A methionine at the very start of the chain, lying beside a short, largely hydrophobic helix, marked the site studied on the CPS-53 (KpLE1) prophage protein of Enterobacteriaceae. The binder was an antibody Fv, with its heavy chain (HC) and light chain (LC) each numbered sequentially. All structures and changes in binding described here were predicted, not measured.

Target sequence: MEQYVFSPSENMFYPLSLRPVYEAAGRWPEDGIVVDYVVYKVFAADAAPAGMKRGVGAEKMPVWVPVSEEGTET

Starting design: VH: QVQLVQSGAEVKKPGASVKVSCKASGYSFTEGSYNWVRQAPRQGLEWMGMIYIKLGVIRYAQKFKDRVTMTRDTSTSTVYMELSSLRSEDTAVYYCARRISSTSDELKEYWGQGTLVTVSS VL: DIVMTQTPLSLSVTPGQPASISCRSSESVQDSNGINYLYWYLHKPGQPPQLLIYLASNRASGVPDRFSGSGSGTDFTLKISRVEAEDVGVYYCMQDLNSLGTFGGGTKVEIK

Folding the sequences together gives this model.
């Protein structure tokens, strides 16, 4: 099965099998953490819960955070 | 070795609740996900819900969402499934199952021995 | 809920012969990356269920290579190339797209 790396700084998942492709392009995340498949499944593959988006929480792991309608800048 | 040991058989009256425990050993307790599956007599397997302890994620089957609660106790490495407002139809063997894949490209799945819950008047 | 429909409901197989079990889902169980969240289990009386195949086609550790899974989207198949006496039991497909699981109704396999 595919394994995934989570980049806390980018808030993104990368398939480990594509590491050579990303490295050749200079785009493999330096801060990537290999995560259990359930982490990728819940926070990337599954639909987000209503009113939520993925953020980065404690221990630099994904968490759900509320989508803010008031979070706009100038 | 990863092992899941469940609590013993229970006999309950309709309207009561039951709390089944599933004690994990042989691997870090918070790794992977825990699922609850039941089988009533002469019936198929039925998924009840899932808990991913490390990140606090819980999902319940729609059929059970108003009656089931899944919790954990990290100090005893135990997950729990509590089913309330019991009916005779809830008579079943209840299983916990654990999925782990954090250190390999394989999915590994481990099952508890099952807990018979009998609901009768 | 995604409904999983298995056919046939039962099989009676001569030892050494192949068997094939179909599983169809009411909605696709494939995610946007092409992953099929489809699993096959064998449940023998007196034992917990045993995972045979995960993500449609991957054999679980310790499962003999006579078991294979295939399919995509809504249509999936478990094949046993040569049925043995130890393969008797009830086979279930299961999906967990969006972390909301459902099992098929089961297929009983017997030796005749």

In the starting model, HC Tyr52, Leu55 and Val57 of CDR-H2 covered a nonpolar patch formed by target Val38, Val39, Val42, Phe43, Met61 and Pro62. CDR-H3 reached target Asp36 and the N-terminus, where LC Tyr54 and Leu55 also rested against target Met1. CDR-L1 and CDR-L3 made hydrogen bonds to target Tyr37, Tyr40, Lys41, Asp46 and Ala47.

## Trial 1: HC R59W/S101M/S102N

HC Arg59 had grazed target Val42, Pro49 and Trp64. HC Ser101 had hydrogen-bonded to target Asp36 and the Tyr37 backbone, while HC Ser102 lay against Asp36. The effect of R59W/S101M/S102N on predicted binding was detrimental, and the starting design remained the running best. No reliable pose emerged. Losing the Ser101 hydroxyl may have mattered, but the three changes could not be separated.

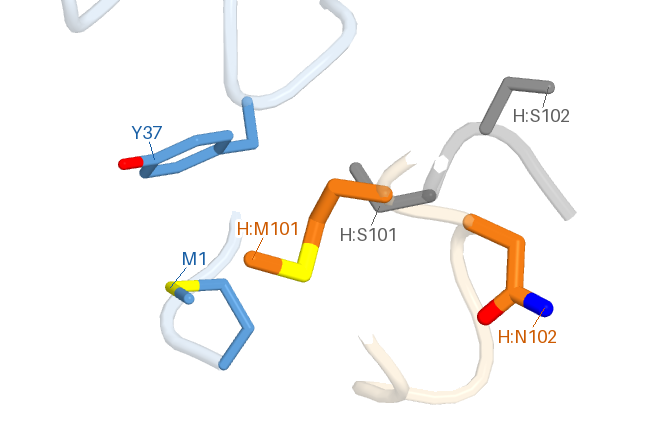
HC S101M/S102N with target Met1 and Tyr37, the earlier binder superimposed on the new pose (old side chains gray, new ones orange, target residues blue). Each close-up shows one of several predicted models, with close polar atoms joined by dashes; the text follows the consensus of the predictions, so the two can differ.

## Trial 2: HC G32D/R59Q and LC Y54F

HC Gly32 had made slight contact with target Asp36 and Val38, HC Arg59 was similarly peripheral, and the framework residue LC Tyr54 lay against target Met1. This variant's modelled binding was weaker than that of the running best. Its placement was uncertain, so repulsion between the new aspartate and target Asp36 was only one possible cause.

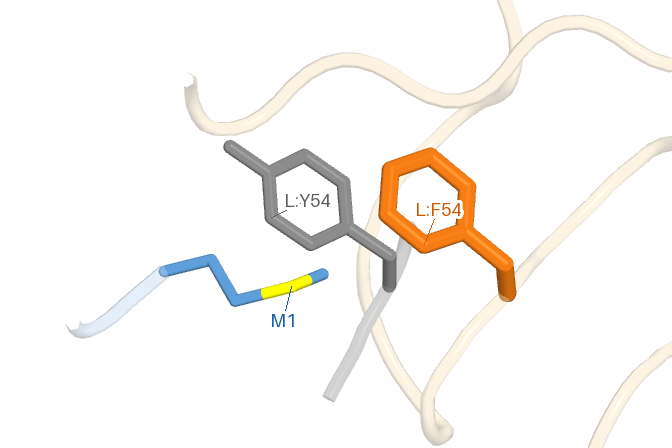
LC Y54F with target Met1.

## Trial 3: HC R59D

R59D alone reversed the charge of the CDR-H2 arginine that skirted target Val42, Pro49 and Trp64. By the model's reckoning, the variant was as good a binder as the running best, and it was not retained. Asp59 made no lasting target contact, although LC Asp31 and Tyr37 gained packing against target Ala45, and LC Asp96 against target Lys41. The arginine appeared dispensable.

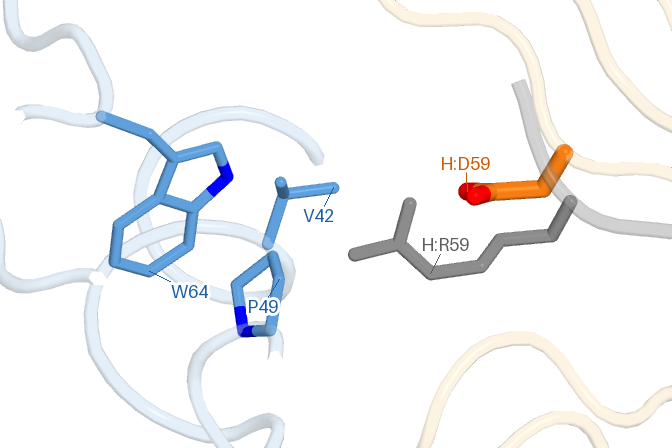
HC R59D with target Val42, Pro49 and Trp64.

## Trial 4: LC Y37D

LC Tyr37, in CDR-L1, had hydrogen-bonded to target Tyr37 and leaned on both that residue and target Lys41. With Y37D, predicted binding stayed put, as did the running best. The aspartate formed a salt bridge with target Lys41 but approached the like-charged Asp46. LC Asp31 and Ser32 gained contacts with target Ala45, and LC Leu55 with target Tyr37. These gains plausibly offset the repulsion and the lost ring.

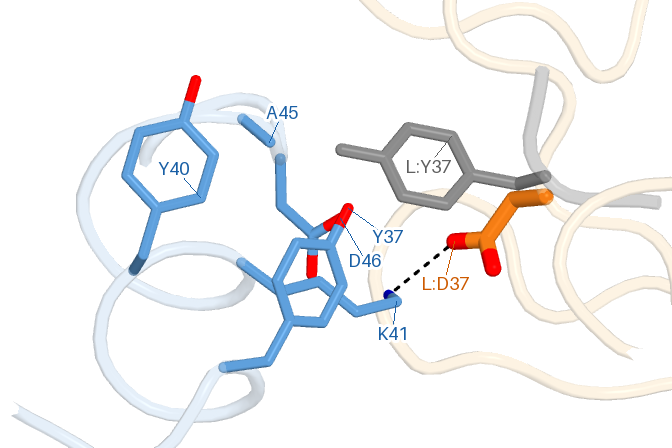
LC Y37D with target Tyr37, Tyr40, Lys41, Ala45 and Asp46.

## Trial 5: LC N58V

N58V put a branched, nonpolar side chain in place of a CDR-L2 asparagine that only brushed target Met1. Its computed effect on binding was unfavorable, and it was discarded. The complex could not be modelled with confidence, and so marginal a contact did not explain the loss.

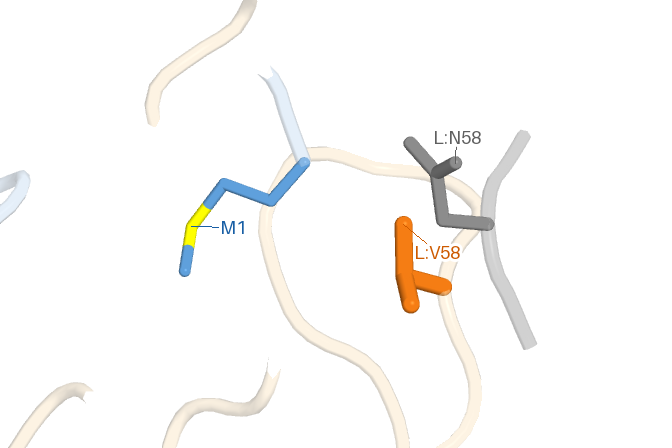
LC N58V with target Met1.

## Trial 6: HC S101K

S101K replaced the CDR-H3 serine that hydrogen-bonded to target Asp36 and the Tyr37 backbone. The variant was predicted to bind more weakly than the running best and yielded no dependable pose. Although lysine complements aspartate in charge, this position probably needed a small side chain able to hydrogen-bond at short range, a reading consistent with the earlier methionine variant.

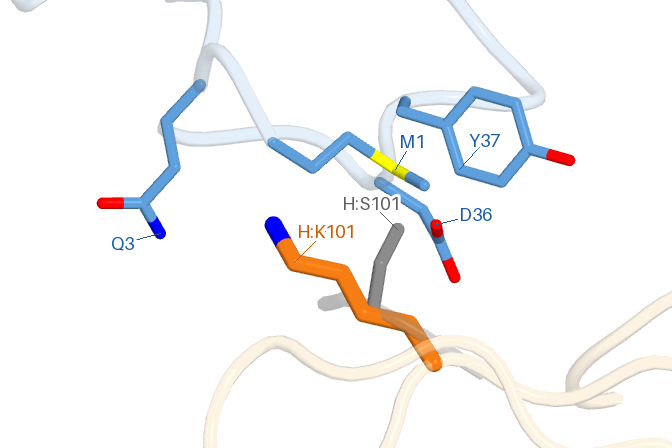
HC S101K with target Met1, Gln3, Asp36 and Tyr37.

## Trial 7: HC V57T

HC Val57 had nestled against target Val42 and Phe43, and V57T exchanged one of its methyl groups for a hydroxyl. The model rated the variant a weaker binder than the running best and left its position unresolved. Because the two side chains are nearly alike in shape, the likely cost was placing a polar group against a nonpolar surface.

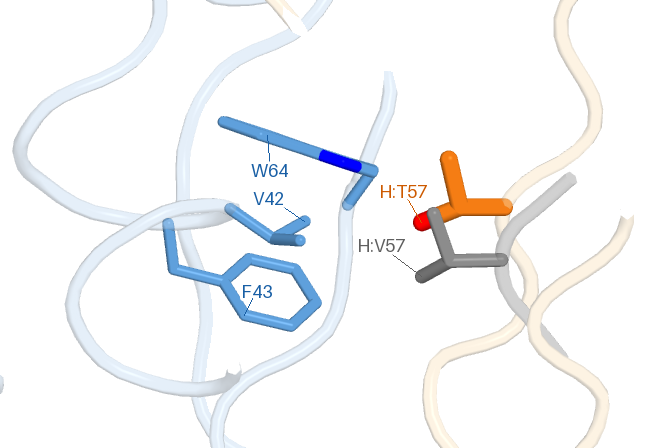
HC V57T with target Val42, Phe43 and Trp64.

## Trial 8: LC Y37L

Y37L substituted an aliphatic side chain for the ring lying against target Tyr37 and Lys41. Predicted binding went down, and the change was dropped. No trustworthy pose was obtained. Leucine presumably supplied neither the flat surface and hydroxyl of tyrosine nor the compensating charge of aspartate.

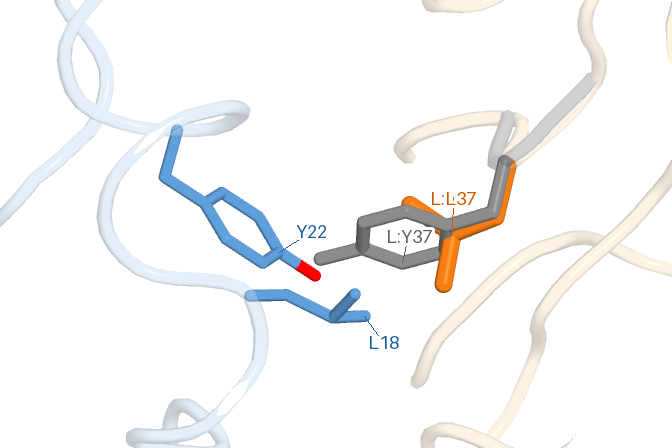
LC Y37L with target Leu18 and Tyr22, the earlier binder superimposed on the new pose.

## Trial 9: LC Y37W

Y37W enlarged the same ring and removed the hydroxyl that had bonded to target Tyr37. The effect on modelled binding was neutral, and tyrosine stayed. Tryptophan lay against target Tyr37 and Lys41 and extended to Ala45, suggesting that broader packing could make up for the hydrogen bond.

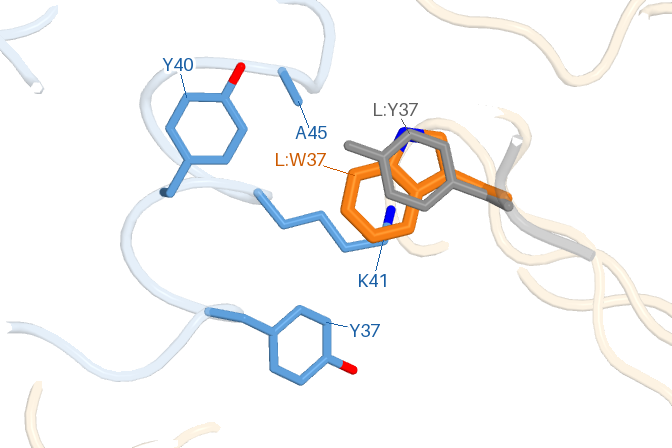
LC Y37W with target Tyr37, Tyr40, Lys41 and Ala45.

## Trial 10: HC Y52F and LC Y37H/S99Y

HC Tyr52 had covered target Val38 and Val39, LC Tyr37 had engaged target Tyr37 and Lys41, and LC Ser99 had hydrogen-bonded to target Lys41 and Asp46. The variant's computed binding fell below that of the running best, with no well-defined pose. A bulky tyrosine may have disrupted the serine's polar network, although none of these changes was tested alone.

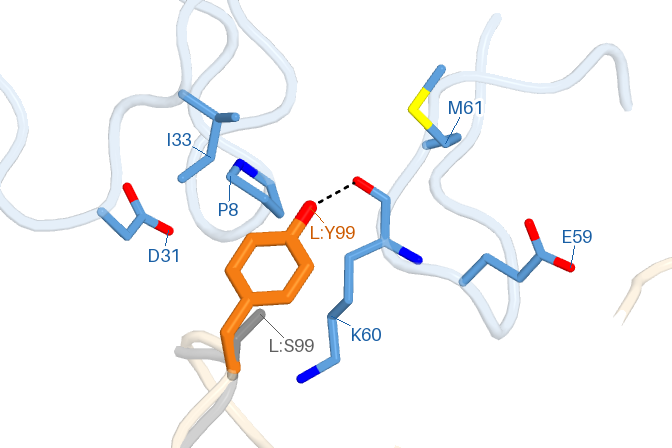
LC S99Y with target Pro8, Asp31, Ile33, Glu59, Lys60 and Met61, the earlier binder superimposed on the new pose.

## Trial 11: LC I35V

I35V trimmed one carbon from a CDR-L1 residue in glancing contact with target Tyr37. By the model's reckoning, the variant was a stronger binder, and it became the running best. Valine touched target Tyr37 just as lightly, so its contacts did not account for the gain.

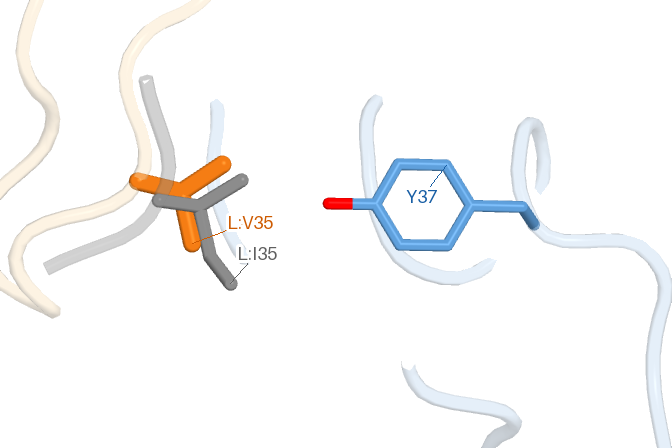
LC I35V with target Tyr37.

## Trial 12: LC V35F

V35F replaced the new valine, at the edge of target Tyr37, with an aromatic ring. Predicted binding went down sharply, and valine was kept. The pose was unreliable, but the order of valine over isoleucine over phenylalanine suggested that space here was limited.

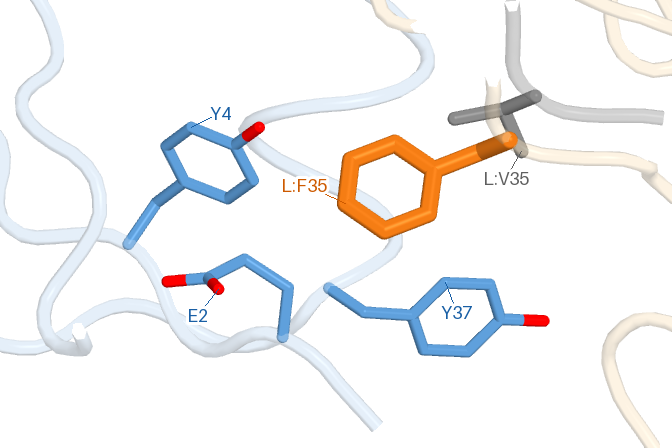
LC V35F with target Glu2, Tyr4 and Tyr37.

## Trial 13: HC G32Y

In the running best, the backbone of HC Gly32 in CDR-H1 hydrogen-bonded to target Asp36. The effect of G32Y on predicted binding was favorable, and the change was carried forward. The tyrosine itself made no persistent target contact. Instead, HC Ser102 gained packing against target Met1 and hydrogen bonds to Gln3 and the Tyr37 backbone, while HC Asp105 released target Met1 and Gln3. The benefit was probably indirect, arising from a repositioned CDR-H3.

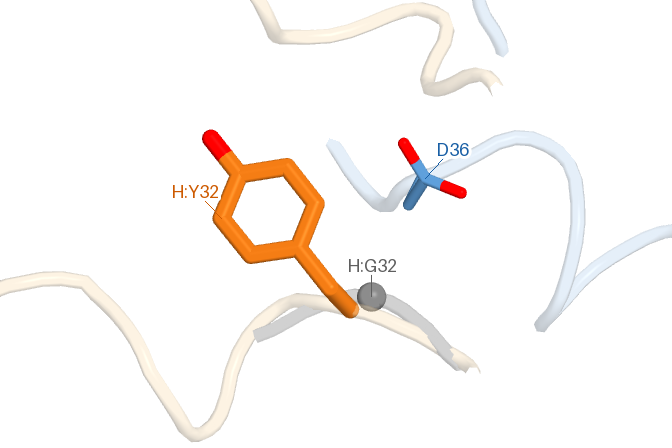
HC G32Y with target Asp36.

## Trial 14: HC T103F

HC Thr103 now lay against target Asp36, hydrogen-bonding to it through both backbone and side chain. Modelled binding of the T103F variant was on par with that of the running best, which stood. Phenylalanine spread across target Val34, Val35 and Asp36, while HC Ser102 lost its packing against target Tyr37. The added surface seemed only to balance the lost interactions.

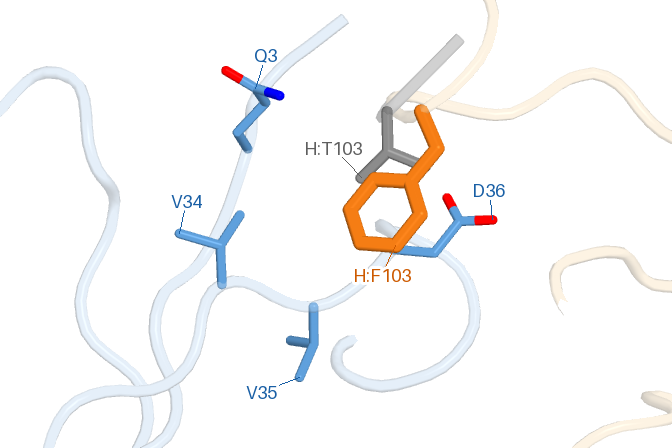
HC T103F with target Gln3, Val34, Val35 and Asp36.

## Trial 15: HC T103R and LC L55F/L97Y

HC Thr103 had held target Asp36, whereas LC Leu55 and Leu97 scarcely reached target Met1 and Lys41, respectively. The model judged this variant a stronger binder, and all three changes entered the running best.

HC Arg103 stretched along target Val34, Val35 and Asp36, keeping the backbone hydrogen bond to Asp36 and adding a bond to the Val34 backbone. LC Phe55 packed against target Met1 and Tyr37, partners well suited to an aromatic ring. LC Tyr97 remained peripheral, and HC Ser102 again lost packing against target Tyr37. Either the arginine or the phenylalanine could have contributed, but no change was isolated.

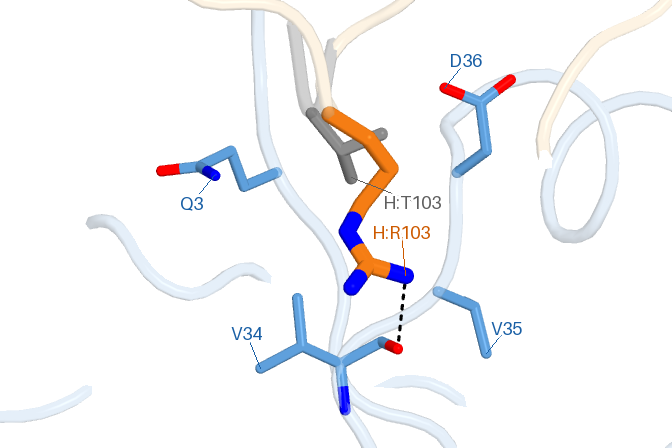
HC T103R with target Gln3, Val34, Val35 and Asp36.

## Trial 16: LC Y37F/F55V/D96K

LC Tyr37 had hydrogen-bonded to target Tyr37, LC Phe55 had bridged target Met1 and Tyr37, and the LC Asp96 backbone had bonded to target Lys41. With Y37F/F55V/D96K, predicted binding fell steeply, and the set was rejected. No secure pose was found. The missing hydroxyl, the smaller side chain at LC position 55 and a positive charge near target Lys41 were all possible causes.

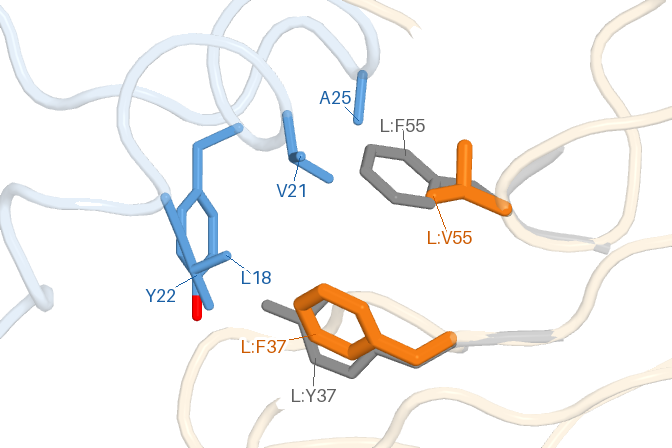
LC Y37F/F55V with target Leu18, Val21, Tyr22 and Ala25, the earlier binder superimposed on the new pose.

## Trial 17: LC F55N

F55N exchanged the CDR-L2 ring spanning target Met1 and Tyr37 for a small amide. Its effect on computed binding was strongly detrimental, and phenylalanine was retained. Asparagine hydrogen-bonded to target Tyr37 but no longer packed against either residue, implying that nonpolar contact mattered more here than an added polar bond.

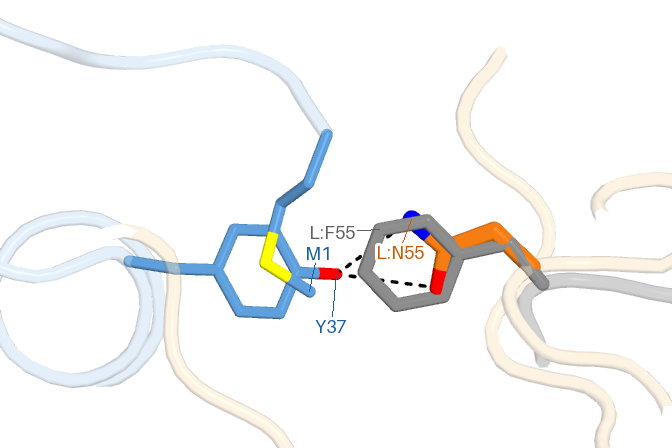
LC F55N with target Met1 and Tyr37.

## The resulting design and the preferences of the site

The best design overall carried HC G32Y/T103R and LC I35V/L55F/L97Y. Its interface was modelled with confidence, and its predicted binding was far better than that of the starting design.

Final design: VH: QVQLVQSGAEVKKPGASVKVSCKASGYSFTEYSYNWVRQAPRQGLEWMGMIYIKLGVIRYAQKFKDRVTMTRDTSTSTVYMELSSLRSEDTAVYYCARRISSRSDELKEYWGQGTLVTVSS VL: DIVMTQTPLSLSVTPGQPASISCRSSESVQDSNGVNYLYWYLHKPGQPPQLLIYFASNRASGVPDRFSGSGSGTDFTLKISRVEAEDVGVYYCMQDYNSLGTFGGGTKVEIK

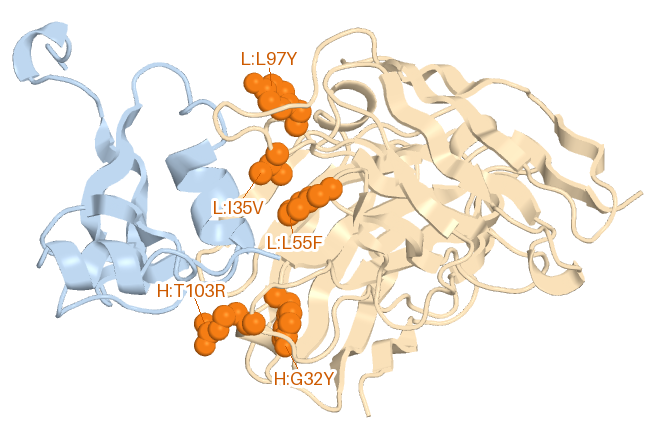
The final complex, with the target pale blue, the binder pale orange and side chains differing from the start as orange spheres.

The predictions favored nonpolar cover in two places. Target Met1 and Tyr37 suited a large hydrophobic side chain at LC position 55, where phenylalanine far outperformed asparagine. The helix face bearing target Val38, Val39, Val42 and Phe43 was held by HC Tyr52, Leu55 and Val57, and even threonine was disfavored at the last of these.

Around target Asp36, the predictions favored keeping the small, hydrogen-bonding HC Ser101, with HC Ser102 bonding beside it, while HC position 103 accommodated long or aromatic side chains along target Val34 and Val35. Beside target Lys41, LC position 37 accepted tyrosine, tryptophan or a salt-bridging aspartate, and LC Asp96, Asn98 and Ser99 maintained the hydrogen bonds to target Lys41 and Asp46. At the margins, LC Val35 and HC Tyr32 improved predicted binding despite little direct contact. The models argued against polar replacements in either hydrophobic patch, lysine at HC position 101, leucine at LC position 37 and added bulk at LC position 35.